Editing a minibinder against a Bacteroidota membrane protein

Target, a Bacteroidota membrane protein or possibly one domain of it: MKTQDPIKTIMTAQVYTVQEDGDLHEVIHMFKKHKIRHVPVLKGKQLVGMISRTDINRLSFGALFENQQGTDETVLEMLSINEVMTSKIKVAQATQSIHEVAHIFTTEKFHTLPVVEDGNLVGIVSTTDVILYFLGKP

Starting binder, 81 residues: STLRDILKRVFSWHIEYPDADDDAIEFLEELGEDGDGDSDDDIVNYIITFLDDDDDDDDDEAAQEIAQFILAFLLLVVDAE

Structure prediction before any mutation:
Amino acid sequence: MKTQDPIKTIMTAQVYTVQEDGDLHEVIHMFKKHKIRHVPVLKGKQLVGMISRTDINRLSFGALFENQQGTDETVLEMLSINEVMTSKIKVAQATQSIHEVAHIFTTEKFHTLPVVEDGNLVGIVSTTDVILYFLGKP
Amino acid sequence: STLRDILKRVFSWHIEYPDADDDAIEFLEELGEDGDGDSDDDIVNYIITFLDDDDDDDDDEAAQEIAQFILAFLLLVVDAE
């Protein structure tokens, strides 16, 4: 295994993003349309957070989500992305080794990292991506 | 095979981590019990299926802990080589 390979070799480079003052419905649509679980949040070009299905689910309360979809739509219309997102995020540098990023995932509560290069968001990587790499899958 | 050797080491190490999540321990025990004649591809697909188990909304934290457990053991194997 080549543990010095940079994380950008396994990351998802096609990153769907939202703006922090955007609508939570946009995020839900992206989760379903692109089959993704995390969306980086920007303020202009600046990465300011991440929003996940877990962030959305905490707002909906599981019982309400089971009972009525209309209730979830009403709550989602009342809040903006910046009110729901995780704003204290860690990032990976595109040149960090896969091995270094793997160690981060083993010690942290998050399982997805945005990847930056020269201050710009260039991708996203997950614990699953790293596991598949170590198992010899592309 | 290399993958089978990695998974055997992961299975043997689960006993040394008594605080490991019960779901992670159950996953590793199922891999060990299904080991007769399994190919590396079958084992990898089993892990992929487990990690891609749907319903992220309900069990995201549990799936993440299992993924961390698997990754930690894979790193131990990689670091030992």

The target site combines a largely nonpolar helical surface (A102, T106, T127, I131, L132, F134, L135) with polar and basic residues, including R37, R53, N57, H99 and H111. The binder's fourth helix lays I70, L71, L74 and L75 against the nonpolar part, with its third helix alongside. All structures and binding outcomes here are computed estimates, and none has been measured. Every edit is in the binder and is made on the current lead, initially the starting design.

Predicted affinity after V44D, D57R, L71N and L75T stands below that of the current lead. The mutant has no reliable docked position. Binder L71 and L75 normally cover the target surface around A102 and F134, and V44 meets target L135, so making all three polar plausibly removes much of the hydrophobic contact.

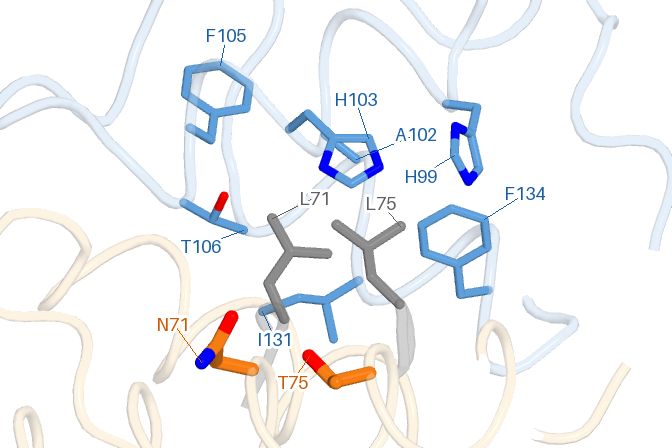
L71N and L75T laid onto the earlier pose near target H99, A102 and F134, with old side chains gray, new ones orange and target residues blue. In every panel, a dashed line is a polar contact in that particular model; the discussion ignores those that don't recur across predictions.

The A67Y, L75F mutant is expected to bind less avidly than the current lead, and its placement is uncertain. Binder A67 only grazes target T127 and I131, while L75 sits among target H99, A102, H103 and F134. Either new ring may be too bulky.

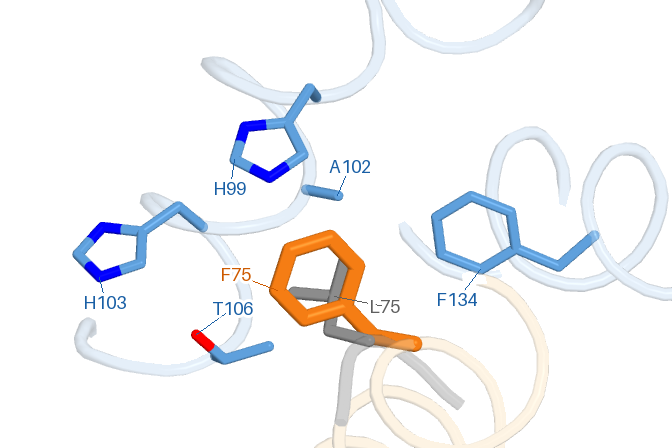
L75F beside target H99, A102, H103 and F134.

Predicted binding verdict for D52H and Q64E: about steady. Binder E64 still leans on target H111 but lacks the glutamine's hydrogen bond, and H52 makes only glancing contact. Binder D60 gains a salt bridge to target R53 while D57 loses its hydrogen bond to target N57, so the changes may cancel. The current lead stays.

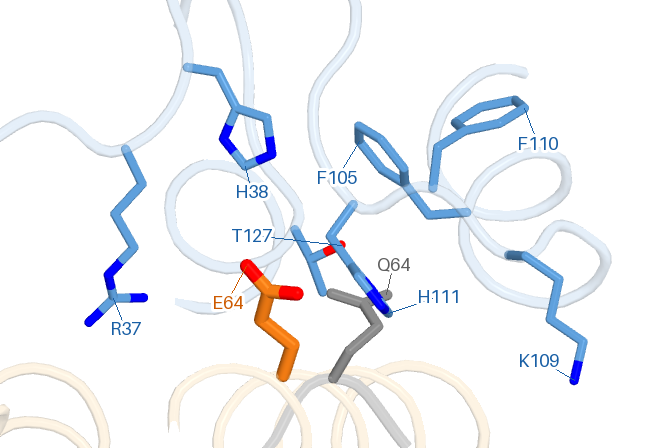
Q64E with target K109, F110 and H111.

Once L51R and L71R are introduced, the modelled interaction weakens and no dependable pose emerges. Binder L71 is surrounded by target A102, T106, V130, I131 and F134, a setting that offers little to a buried charge. R51 may also be repelled by nearby target R37.

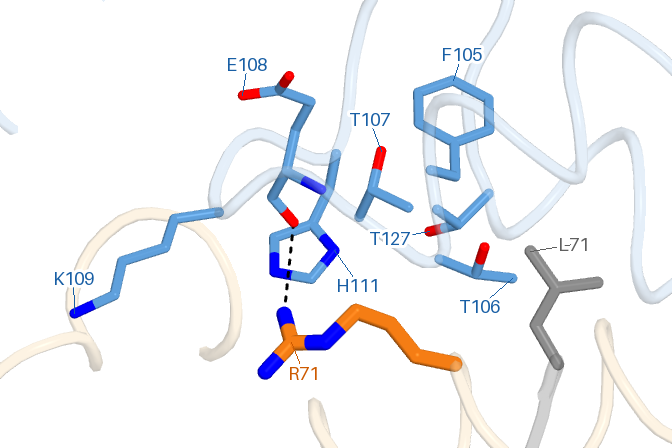
L71R near target F105, T106 and T127.

In a word, the prediction for L3A with D57E is neutral. Binder A3 gives up the leucine's contact with target L135, which therefore seems dispensable. E57 brushes target R53 instead of hydrogen bonding to target N57. Neither edit is kept.

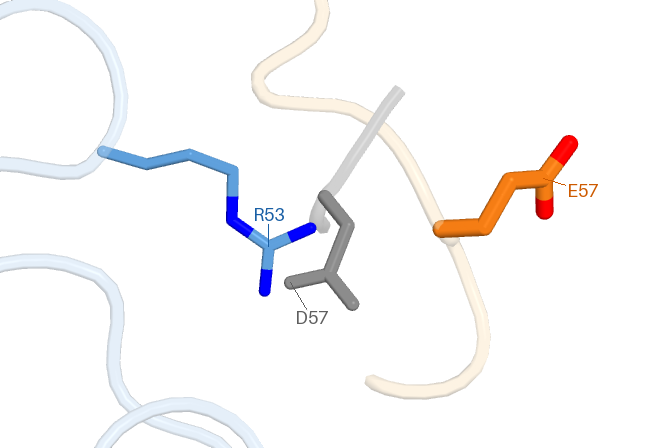
D57E near target R53, with the old binder laid onto the new pose.

The variant carrying L51H, A67I and D79F is predicted to associate less readily than the current lead. Phenylalanine cannot reproduce the hydrogen bond from binder D79 to target H99, and the other edits alter light contacts around target I131. Without a trustworthy pose, the cause stays open.

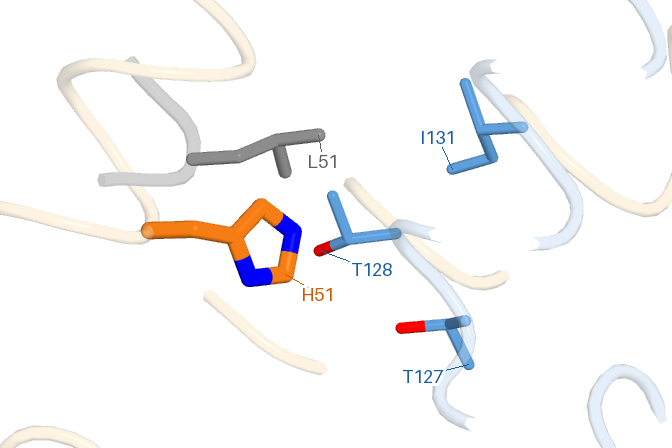
L51H beside target T127, T128 and I131.

Computed affinity after V44Y, D56E, Q68W and D79S falls below that of the current lead, and the docking is unresolved. Binder Q68 hydrogen bonds to the target backbone at F105 and E108, which a bulky tryptophan is unlikely to match. The contacts with target L135 and H99 are also put at risk.

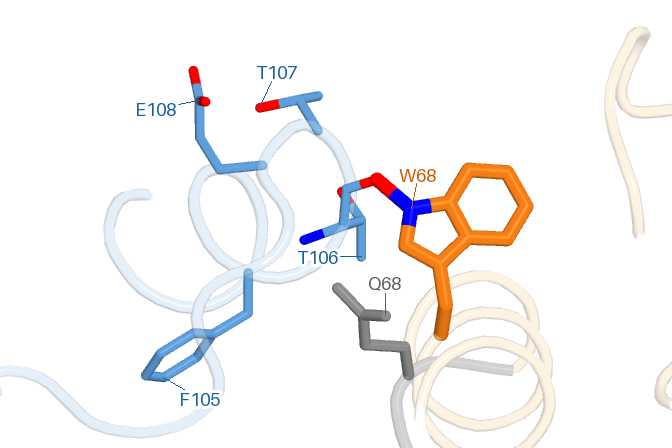
Q68W beside target F105, T106 and E108.

The D41R, I47P, L74I, L75Y mutant should, by prediction, bind less avidly than the current lead. It finds no settled position. Proline may disrupt the binder's third helix, and the edits at 74 and 75 reshape two leucines that share target F134.

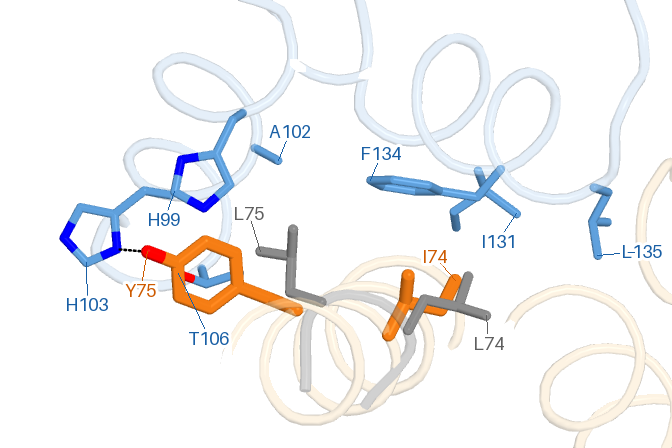
L74I and L75Y among target H103, I131, F134 and L135.

Predicted binding verdict for D54A, D56Q and A67L: improved. Binder L67 rests firmly against target I131, which alanine hardly reached. Q56 makes a backbone hydrogen bond with target R37, while A54 has no lasting contact. Binder D55 gains a hydrogen bond to target T128, although D57 loses its bond to target N57. Better nonpolar filling is a plausible contributor, but no edit is isolated. All three pass into the current lead.

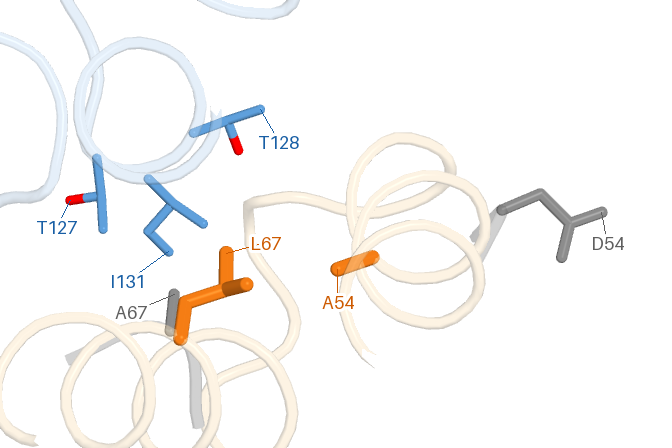
A67L and D54A, with target T127, T128 and I131.

With D58F, L67I and L74E introduced, the modelled interaction weakens sharply and the pose becomes unreliable. Binder D58 had a salt bridge to target R37 and a hydrogen bond to target H38, neither available to phenylalanine. E74 puts a charge where leucine met target I131, F134 and L135. These changes obscure any effect of branching at 67.

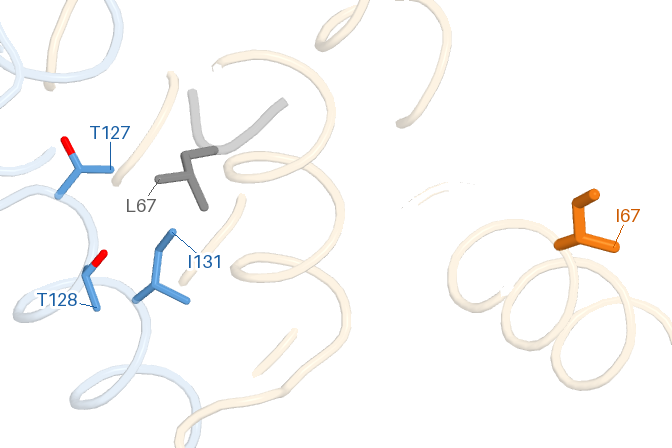
L67I laid onto the earlier pose by target T127, T128 and I131.

Summed up in a word, D41E with D60Y is predicted to be better. Neither old aspartate had a steady target contact. The longer E41 forms a salt bridge with target K137, and Y60 lies against target R37, a favorable pairing of ring and arginine. The pose also shifts, bringing binder V44 to target I131 and restoring the bond from binder D57 to target N57, so the gain may be distributed. This mutant becomes the current lead.

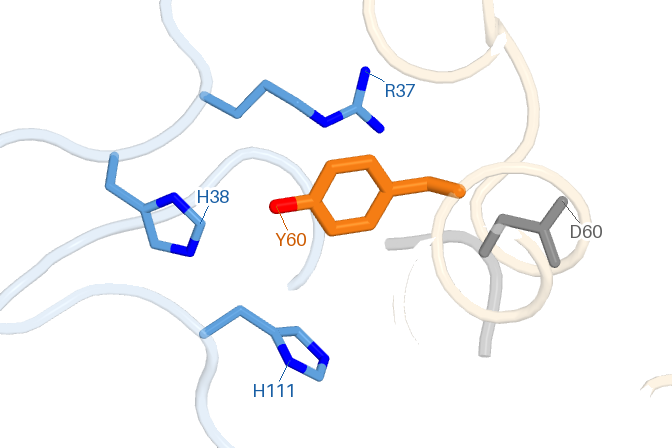
D60Y with target R37, H38 and H111.

The D40V, I70Q, L71M, L75Y variant is predicted to associate far less readily than the current lead, with no clear binding arrangement. Binder I70 had covered target I131, and glutamine makes that contact polar. M71 and Y75 retain hydrophobic character, but may fit the surface around target A102 less well than leucines.

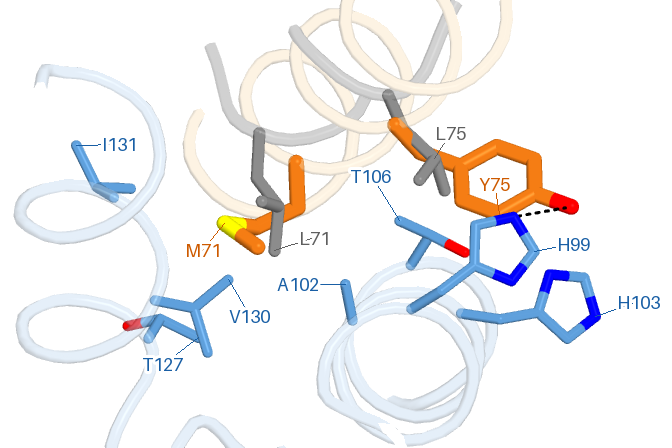
L71M and L75Y among target H99, A102, T106 and I131.

Predicted affinity after R4S, D57E, L67N and Q68N stands far below that of the current lead. Binder N67 still touches target I131, now with a polar amide. The shorter N68 bonds to target H111 instead of the target backbone at F105, T106 and E108. E57 leaves target T54 and N57 and merely skims target R37, while position 4 remains out of contact. Binder E41 also loses its packing against target K137, so several losses probably add up.

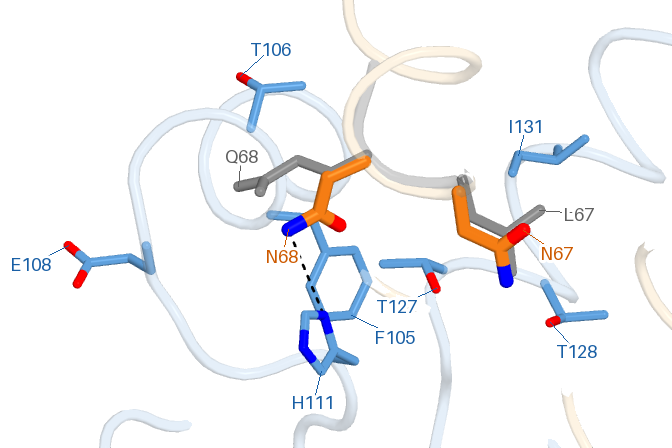
Q68N and L67N near target F105, E108, H111 and I131.

The I48A, D57E, A62I, Q64V mutant is expected to bind far more avidly than the current lead. Here binder E57 forms a salt bridge with target R37 and hydrogen bonds with target T54 and N57. A48 keeps contact with target T128 but releases target L132, which binder E41 now meets. V64 stays against target H111, joined by binder L51, and binder D53 pairs with target K35. I62 makes no steady contact. D57E also appeared in neutral and much poorer mutants, so its network seems to depend on the surrounding residues. All four edits enter the current lead.

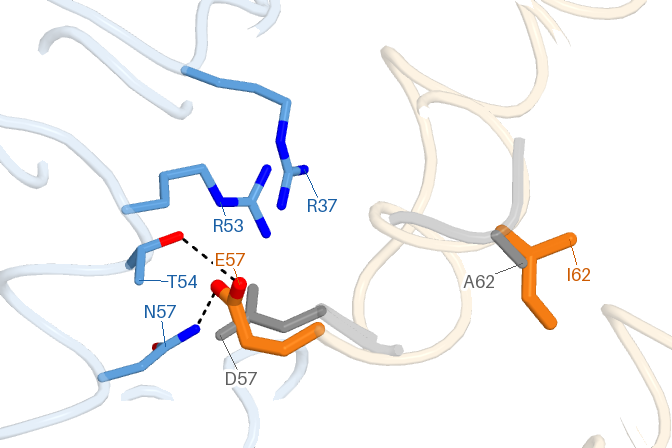
D57E and A62I, with target R37, R53, T54 and N57.

Predicted binding verdict for E57M, Y60W, E65Q and L75K: much worsened. The complex cannot be placed with confidence. Removing the charges from binder E57 and E65 forfeits salt bridges to target R37 and K109. K75 brings a charge to the leucine's place beside target A102 and F134, and W60 enlarges the ring next to target R37.

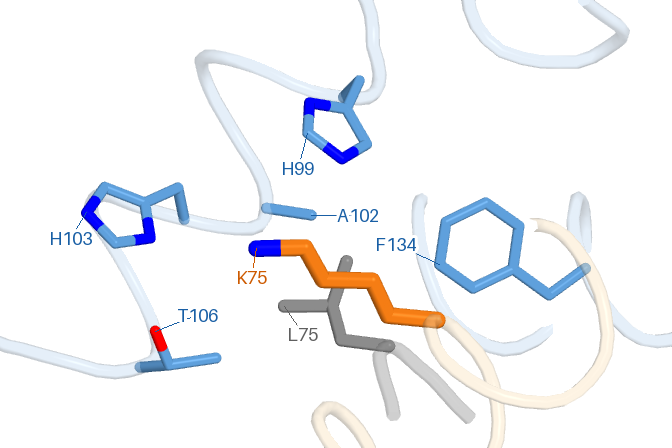
L75K beside target H99, A102, H103 and F134.

Once L51F, E57Y and I70F are introduced, the computed interaction weakens greatly, again without a credible pose. Tyrosine cannot supply the charge that binder E57 offers target R37. The phenylalanines may crowd target H111 and I131, where smaller aliphatic side chains sat.

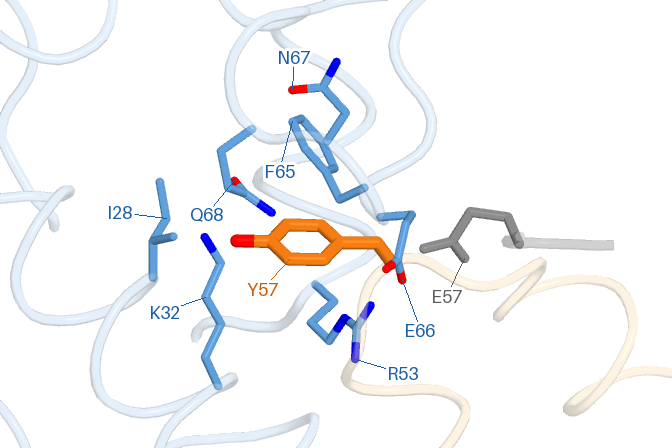
E57Y laid onto the earlier pose, with target residues including K32, R53 and F65.

The best design overall is the I48A, D57E, A62I, Q64V mutant, which also carries D54A, D56Q, A67L, D41E and D60Y. It is predicted to bind far better than the start, with a confidently modelled interface.

Final binder: STLRDILKRVFSWHIEYPDADDDAIEFLEELGEDGDGDSDEDIVNYIATFLDDADQEDDYEIAVEILQFILAFLLLVVDAE

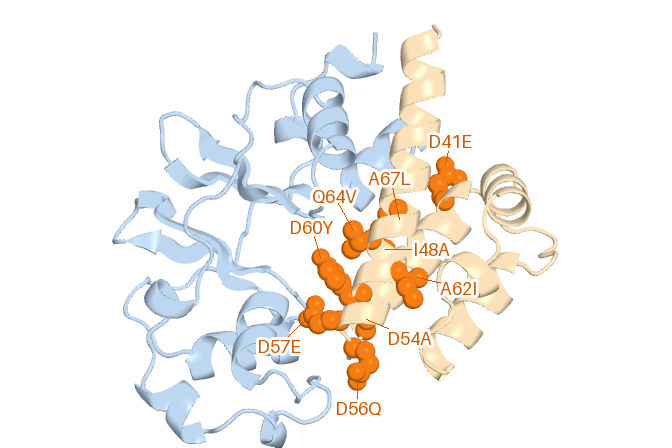
The final complex, with the target pale blue, the binder pale orange and side chains that differ from the start as orange spheres.

For this target, the predictions favor an aliphatic core on the binder's fourth helix: L67, I70, L71, L74 and L75, covering target A102, I131, F134 and L135. Every mutant that alters 70, 71, 74 or 75 fares worse, though always with other edits present. Binder V44 and a small A48 extend this surface toward target L132 and T128.

Around the core, the predictions favor acids that reach the target's basic residues: binder E57 to R37, D53 to K35, D55 to R53 and E65 to K109, with E41 lying against K137. They also favor binder Y60 against target R37, L51 and V64 against target H111, Q68 bonding to the target backbone, and D79 bonding to target H99. They argue against charges, polar groups or large rings in the core, and against removing the acid at binder position 57.